Tuning a minibinder for the sigma factor SigV

The target is the RNA polymerase sigma factor SigV from Oscillospiraceae.

Target sequence: MTLPEQERERFCQVLHHSRTSLYRLAFSITRNSSDAQEAVAEAVCRAYERYPQLREKEKLPRWLLKITANEARRLCQRRGRTVSLDDLPTEPAIPGRETGDDTLWQAVQTLPQDQREAVVLFYYEDLPTEEIARIVGTSPGAVRVRLSRAREKLRSILKEGDYG

Starting minibinder sequence: MKLSFREYYKKAYKEFGDDLTVEKFVEFLKKNYPELSPEKINLYSMIMSLYEFLYEELGIPLSLLVYD

Co-folded model of the target and the binder:
């Protein structure tokens, strides 16, 4: 059976408003634009299939972020990227065409993956640490530690400039 | 065996290249994959429209899916 039209329209509206958020989170995990796009597409498909099972429909935006993070992590594992301890190359990320955020966004991409996820969810998506913990599969205390470490690293990287 | 959105997109891109639009993608799916439900085709059109918006906002073309 297909979803009722009103539920389909709700899903579409949430997807529309979440577009940048979904991609940004996926990219923070994959650090590859093509992989991030693939992760978001698969996440949308999976979320649509499971949407009838979501009890609290108002949680769809955060639920979609959770599915997106899971899909992005799955892609990273399947592709088996090996990162040398000597060098961690950062692939170019273009989250916007011409923004002052490019410097900050590039600095975020140099963080360890768990710190990148936490920063995106907390600062870009404005989520409380308890919700972040559910999305990334850890404790709120661990999220606070990741944010603290990320903040210190970002401050050091951007010592000539303050983030906006 | 199910094809992913990426696989459907790659097949349509092979035919239309950079001229591919959401409308052409939908018609391509209807023509070449009659087993897909209208609901599934609508879902795939929403995903493609999402990426067209991301190109306009973030400068990230959907065509990147073709090469990886």
């Amino acid at each position: 059976m297909t979803l009722p039209e009103q539920e389909r329209e709700r899903f579409c509206q949430v997807l529309h408003h979440s577009r940048t958020s979904l991609y940004r989170l996926a990219f923070s995990i994959t650090r590859n634009s093509s992989d991030a796009q693939e992760a978001v597409a698969e996440a949308v498909c999976r979320a649509y299939e499971r949407y009838p099972q979501l009890r609290e429909k108002e949680k769809l935006p955060r639920w979609l972020l959770k599915i997106t993070a899971n899909e992005a992590r799955r892609l990273c594992q399947r592709r088996g990227r090996t990162v040398s301890l000597d060098d961690l190359p950062t692939e170019p990320a273009i989250p916007g065409r011409e923004t002052g955020d490019d410097t900050l966004w590039q600095a975020v991409q140099t963080l360890p993956q768990d710190q990148r996820e936490a920063v995106v969810l907390f600062y870009y998506e404005d989520l409380p640490t308890e919700e972040i913990a559910r999305i990334v599969g850890t404790s709120p205390g661990a999220v606070r530690v990741r944010l603290s470490r990320a903040r210190e690293k970002l401050r050091s990287i951007l010592k000539e400039g303050d983030y906006g | 065996m199910k094809l992913s959105f990426r696989e459907y997109y790659k097949k349509a891109y092979k035919e239309f290249g950079d001229d591919l639009t959401v409308e052409k993608f939908v018609e391509f799916l209807k023509k070449n994959y009659p087993e897909l439900s209208p609901e599934k085709i609508n879902l795939y059109s929403m995903i493609m429209s999402l990426y067209e918006f991301l190109y306009e906002e973030l400068g990230i073309p959907l065509s990147l899916l073709v090469y990886d």

All structures and binding outcomes here are computational estimates, and none has been measured.

Is L65Y, in a loop of the binder, harmful or helpful to predicted binding?

Result: Harmful, apparently. L65 rests against target Q37 and E38, whereas the tyrosine variant cannot be placed reliably on the target, leaving the cause unclear. The starting design remains the parent, the best design so far and the one that receives the next mutations.

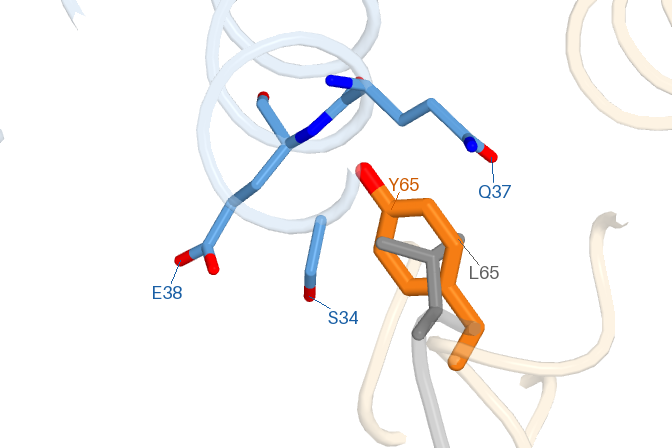
L65Y near target S34, Q37 and E38, with the old side chain gray, the new one orange and target residues blue. Throughout, dashed lines are the polar contacts of just the one model drawn; the text follows the consensus of the predictions, so the two can differ.

True or false: compared with the parent, F5L/R6A changes predicted binding very little.

Result: False; predicted binding deteriorates. In the binder's first helix, F5 lies against target A41 and R6 forms a salt bridge with target E38. Neither smaller replacement keeps a steady contact, the binder shifts, and its K40 loses a salt bridge to target E49. The original pair probably helps hold the binder in position.

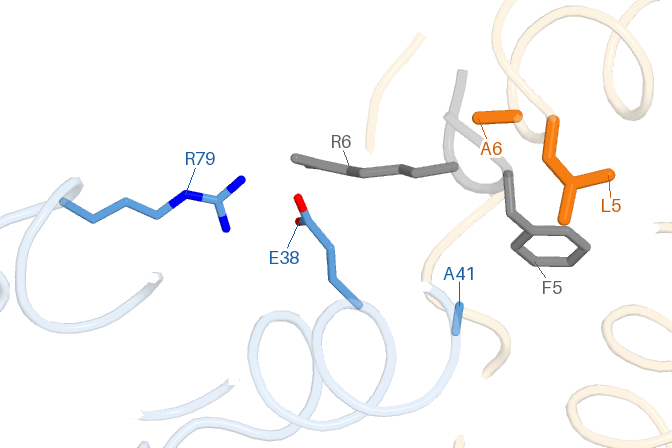
F5L/R6A with target E38, A41 and R79.

Determine whether the I60F/L64M design retains, exceeds or falls short of the parent's predicted binding.

Result: It falls far short. In the loop after the binder's third helix, I60 touches target Y23 and Q37, while the L64 backbone hydrogen-bonds to target S34. The variant has no dependable bound arrangement. A rigid ring may fit poorly at position 60, but either mutation could be responsible.

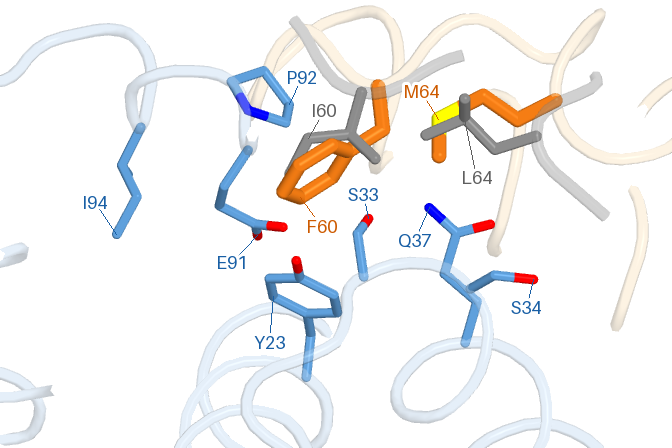
I60F/L64M with target residues including Y23, S34 and Q37.

Can you tell whether S4P improves this binder's predicted affinity?

Result: No, predicted affinity drops. Serine and proline at this loop position both only graze target E42. Elsewhere in the binder, R6 gains a hydrogen bond to target S34 and Y51 loses contact with target V40. The contacts at the mutated position do not explain the drop.

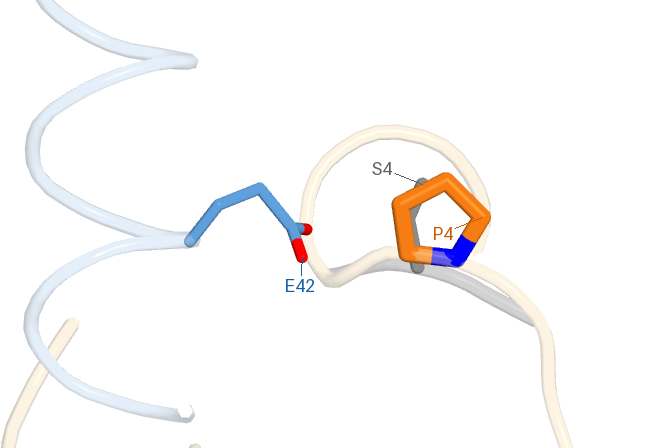
S4P beside target E42.

Is modelled binding enhanced by L43Y/L58Y?

Result: No, it is greatly diminished. Both leucines belong to the binder's third helix, L43 resting on target C45 and Y48, and L58 on target Y23 and P95. With two tyrosines, the binder's placement becomes uncertain. At least one site may lack room for a larger, more polar ring.

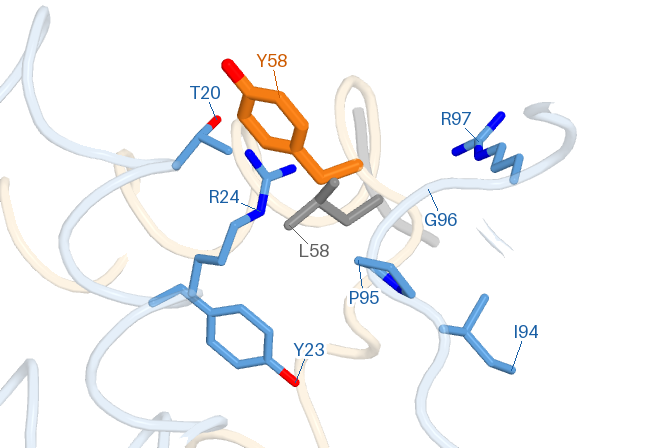
L58Y, laid onto the parent's pose, near target T20, Y23, R24 and P95.

Describe the change in predicted affinity resulting from L65V/D68T.

Result: Predicted affinity falls. In the binder's terminal loop, the shorter valine gives up leucine's packing against target Q37 and E38, and position 68 loses a faint contact with target S34. Binder L54 and L58 also separate from target R19 and Y23, respectively. New hydrogen bonds from binder R6 and S63 seem insufficient to offset the lost packing.

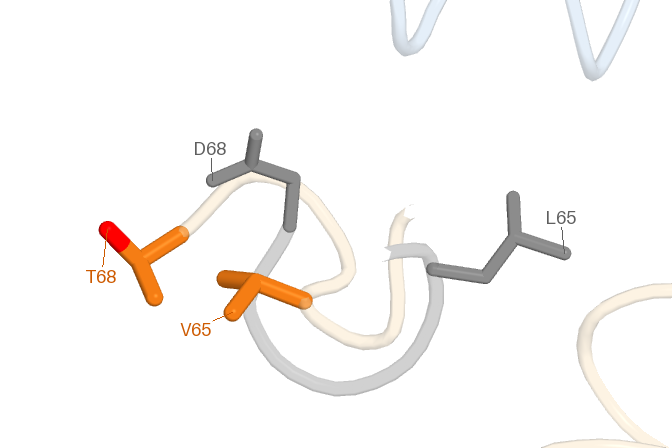
L65V/D68T, with the old binder laid onto the new pose and no target residue close enough to draw.

Is Y44F/L50I harmful or helpful to computed binding?

Result: Helpful, apparently, and this design becomes the parent. In the binder's third helix, position 44 sheds its hydroxyl and loosens its contact with target C45, while I50 keeps leucine's partners, target L15, R19 and V40. Binder E39 gains a hydrogen bond to target T2 and M46 reaches target L15, although Y51, L54 and I60 lose some packing. The helix may sit more favorably, but neither mutation can be credited alone.

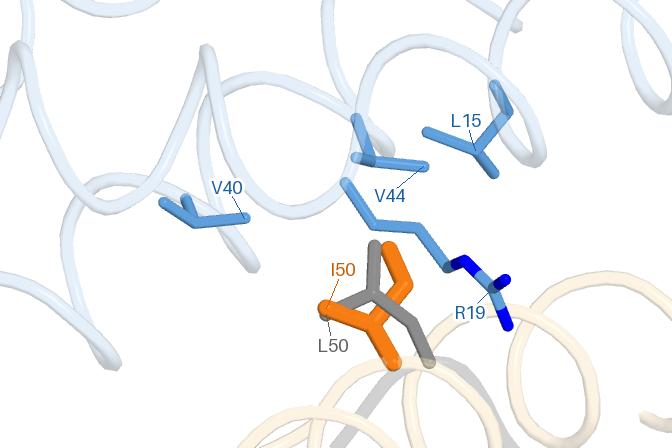
L50I among target L15, R19, V40 and V44.

True or false: E39T/K40R leaves the parent's predicted binding much as it is.

Result: False; predicted binding deteriorates sharply. Early in the binder's third helix, E39 hydrogen-bonds to target T2, Y48 and the L3 backbone, while K40 only brushes target E49. No trustworthy complex emerges for the variant. Threonine is probably too short to maintain glutamate's bonds, though the arginine may contribute.

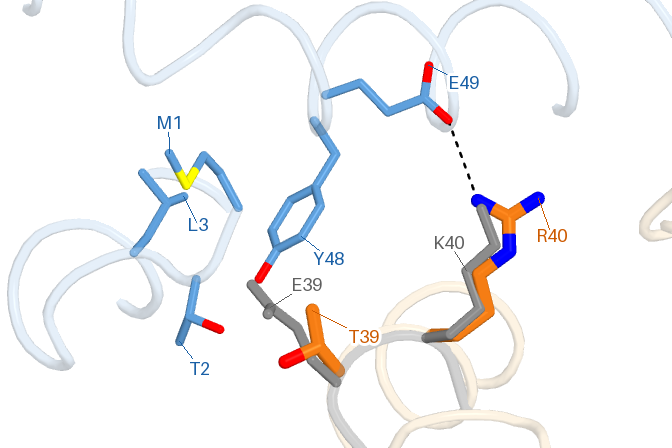
E39T/K40R with target T2, L3, Y48 and E49.

Determine whether Y51H/L58I retains, exceeds or falls short of the parent's modelled binding.

Result: It falls short. In the binder's third helix, H51 preserves tyrosine's hydrogen bond to the target Q37 backbone and adds contact with target A41. Position 58 trades target Y23 for P95, in a target loop. That exchange, or histidine's greater polarity, may be costly, but with other contacts gained there is no clear explanation.

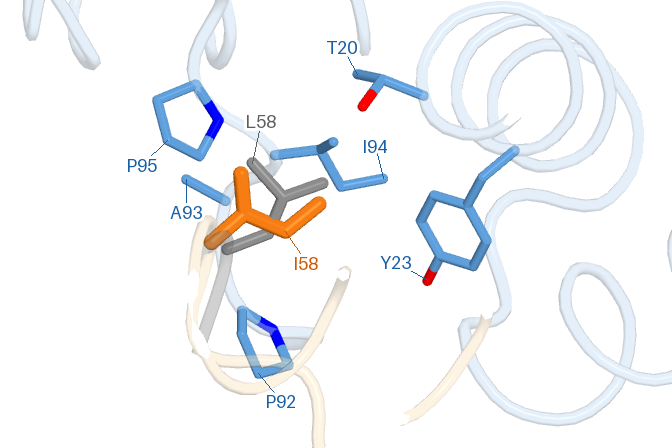
L58I near target T20, Y23 and P95.

Can you tell whether E57I/L58E improves predicted affinity?

Result: No, predicted affinity drops steeply. At the end of the binder's third helix, position 57 has no lasting target contact before or after. Position 58 leaves target Y23 for I94, and binder M46 loses target L15. A charged glutamate is plausibly a poor substitute for leucine against an aromatic ring, though its effect is not isolated.

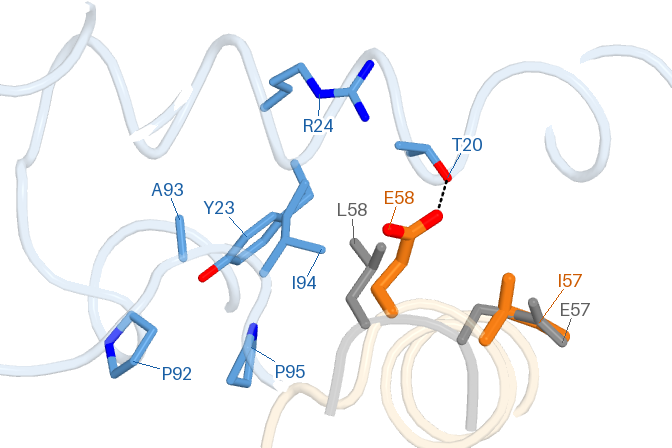
E57I/L58E with target residues including T20, Y23 and I94.

Is computed binding enhanced by L43D/S49F?

Result: No, it is severely diminished. In the parent's third helix, L43 nestles against target C45 and Y48, and S49 just reaches target R19. The variant finds no convincing position on the target. Aspartate would put a charge on a largely nonpolar patch, and the bulk of phenylalanine could add to the trouble.

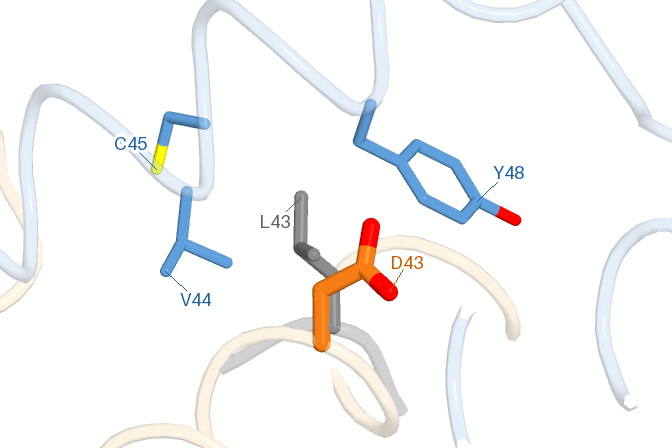
L43D, laid onto the parent's pose, beside target V44, C45 and Y48.

Describe what E39Y/F44H does to predicted affinity.

Result: Predicted affinity falls a long way. The mutations remove the binder carboxylate that bonds to target T2, L3 and Y48, and put a more polar ring beside target C45. How the variant would sit is unresolved. As with E39T/K40R, disruption of the glutamate's hydrogen bonds is a likely cause, but again a second mutation is present.

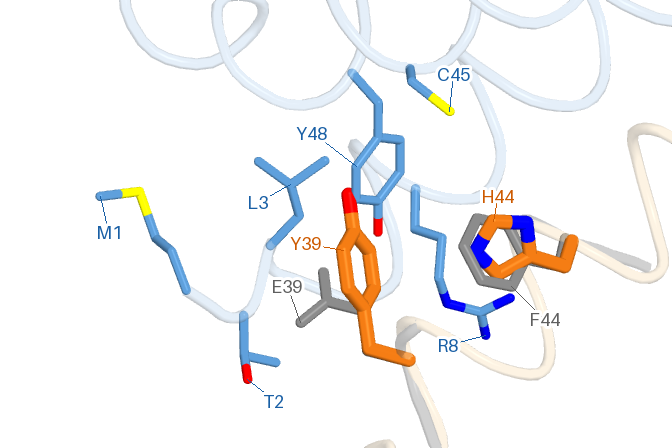
E39Y/F44H, laid onto the parent's pose, near target T2, L3, C45 and Y48.

Is M46A/E52A harmful or helpful to modelled binding?

Result: Very harmful, apparently. In the middle of the binder's third helix, M46 lies against target C12 and L15, whereas E52 has no consistent target partner. The variant cannot be positioned with confidence. Trimming methionine probably leaves a hydrophobic gap, although E52 might matter to the binder's own fold.

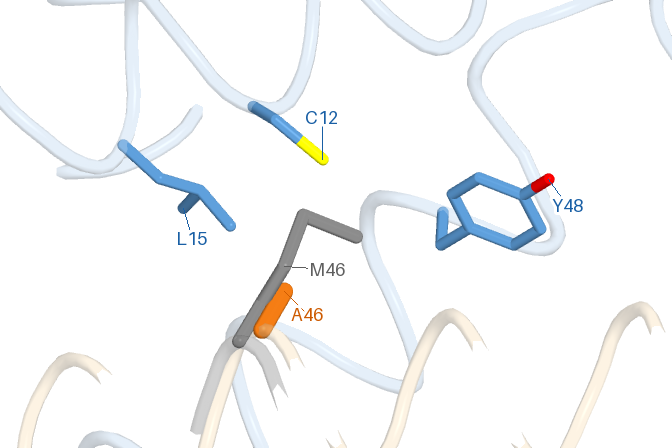
M46A with target C12, L15 and Y48.

True or false: compared with the parent, R6K/L64E makes little difference to predicted binding.

Result: False; predicted binding improves, and both mutations join the parent. In the binder's first helix, lysine keeps arginine's salt bridge to target E38, despite lying near the like charge of target R79. Loop position 64 exchanges a backbone hydrogen bond to target S34 for glancing contact with target S33, S34 and Q37. Glutamate may suit this polar edge better than leucine, but the contacts show no obvious gain.

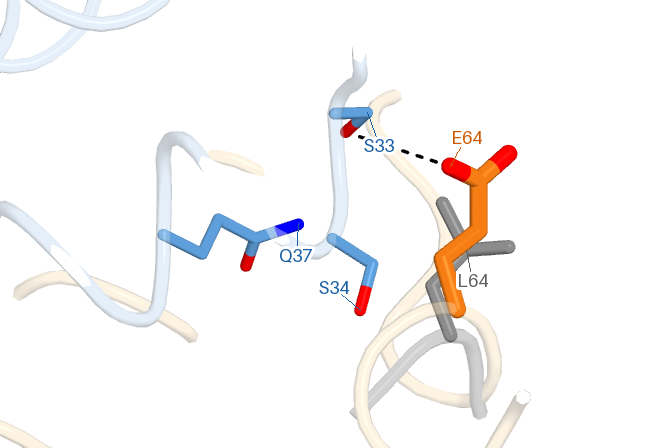
L64E beside target S33, S34 and Q37.

Determine whether S4E/L65A retains, exceeds or falls short of the parent's computed binding.

Result: It falls far short. Both binder loop residues make only light contact in the parent, S4 with target E42 and L65 with target S34, Q37 and E38, yet the variant yields no reliable complex. The new glutamate might be repelled by target E42, and alanine may be too small to support the terminal loop.

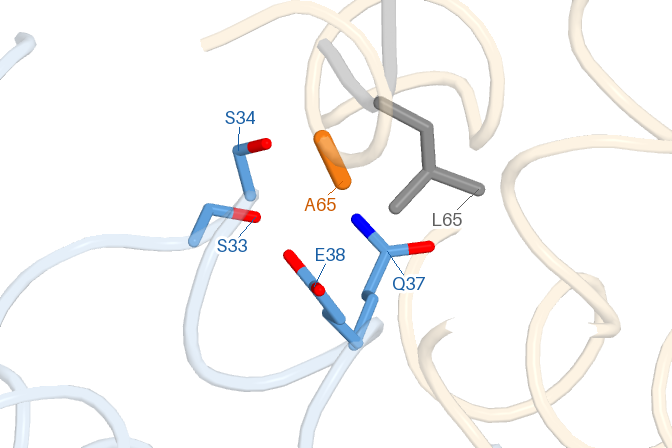
L65A, laid onto the parent's pose, near target S33, S34, Q37 and E38.

Can you tell whether F53W improves the binder's predicted affinity?

Result: No, predicted affinity drops markedly. Either ring at this third-helix position leans on target R19, and the only contact lost is between binder F44 and target C45, farther along the interface. The larger indole might tilt the helix, but the contacts hardly account for so large an effect.

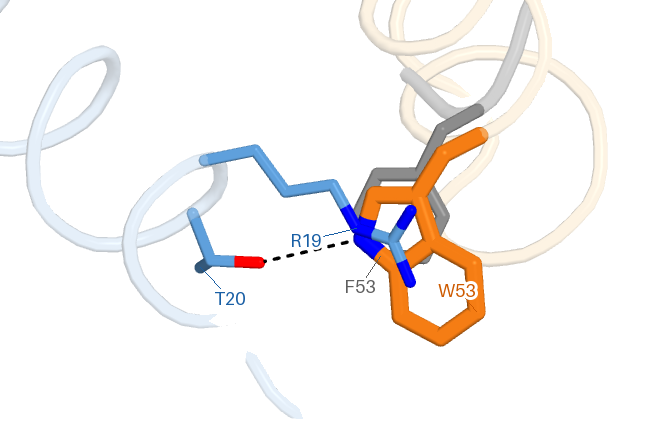
F53W beside target R19 and T20.

Is predicted binding enhanced by L43R/F53L?

Result: No, it is much diminished. The parent's third helix presents L43 to target C45 and Y48, and F53 to target R19; the variant's contacts cannot be established. Designs with tyrosine, aspartate and arginine at position 43 all fare badly, suggesting a preference for a medium-sized nonpolar residue, although each carries another mutation.

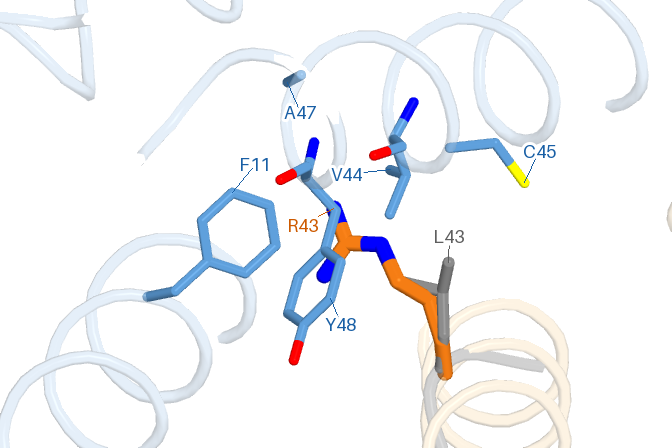
L43R, laid onto the parent's pose, among target F11, V44, C45 and Y48.

Describe the change in predicted affinity when L65Y is made in the current parent.

Result: Predicted affinity rises, and this design becomes the parent. Leucine only skims the target here, whereas tyrosine settles against target E38. In the same binder loop, the P61 backbone gains a hydrogen bond to target Q37, and S63 gains one to target S34. The same mutation is unfavorable in the starting design, so its value depends on the intervening mutations. Perhaps the neighboring E64 lets the loop accommodate the ring.

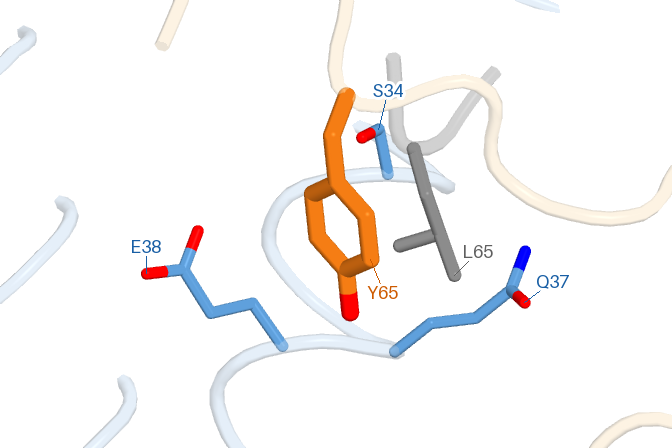
L65Y with target S34, Q37 and E38.

Is Y51F/Y67E harmful or helpful to predicted binding?

Result: Harmful, apparently. In the binder's third helix, F51 touches target Q37 and A41 but lacks the hydroxyl that bonds to the Q37 backbone. Loop position 67 has no stable target contact in either form. Binder M46, I50 and P61 also lose contacts, which gains at K40 and Y65 seem not to repay. The missing hydroxyl is a plausible cause, though Y67E cannot be excluded.

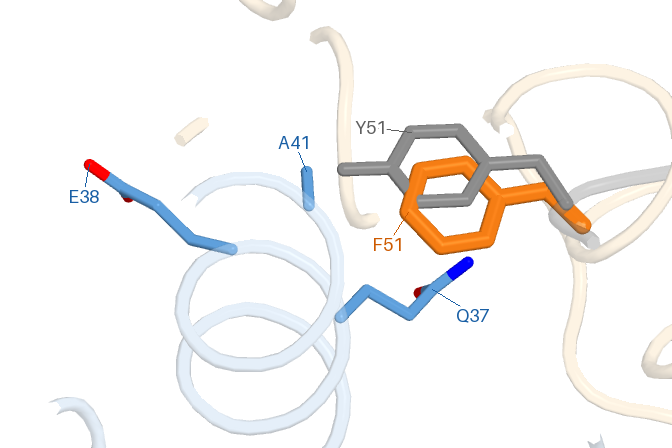
Y51F near target Q37, E38 and A41.

The best design overall carries R6K/Y44F/L50I/L64E/L65Y. It is predicted to bind far better than the starting design, with a confidently modelled interface.

Final minibinder sequence: MKLSFKEYYKKAYKEFGDDLTVEKFVEFLKKNYPELSPEKINLFSMIMSIYEFLYEELGIPLSEYVYD

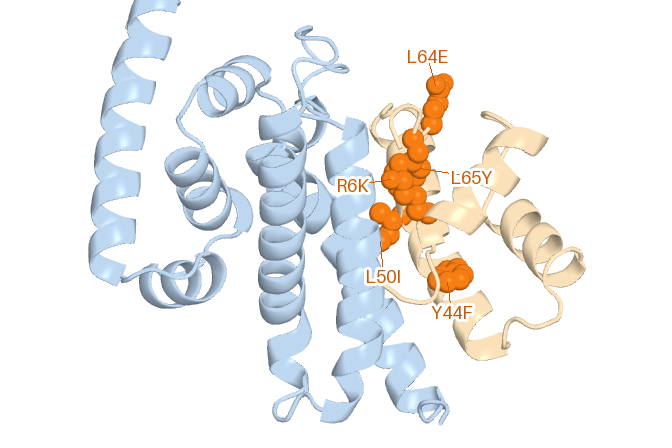
The final complex, with the target pale blue, the binder pale orange and side chains that differ from the start as orange spheres.

The predictions favor a binder that lays a hydrophobic helix face across this target's helices. Medium-sized nonpolar side chains form its center: L43 on target C45 and Y48, M46 on target F11, C12, L15 and Y48, I47 on target A41 and V44, and I50 on target L15, R19 and V40. Phenylalanine at 53 suits target R19, while binder L54, L58 and I60 cover the area around target T20 and Y23.

Around that center, the predictions favor glutamate at 39 to hydrogen-bond with target Y48, tyrosine at 51 to reach the target Q37 backbone, and a positive residue at 6 to pair with target E38, next to F5 on target A41. The terminal loop does best with hydrogen bonds to target S34 and Q37 and with Y65 against target E38, though that tyrosine helps only in the already mutated parent.

The predictions disfavor tryptophan at 53 and proline at 4. With less certainty, because the mutations come in pairs, they also argue against charge or extra bulk at 43 and 58, smaller side chains at 5, 46 and 65, loss of the charge at 6, and replacement of E39 or Y51.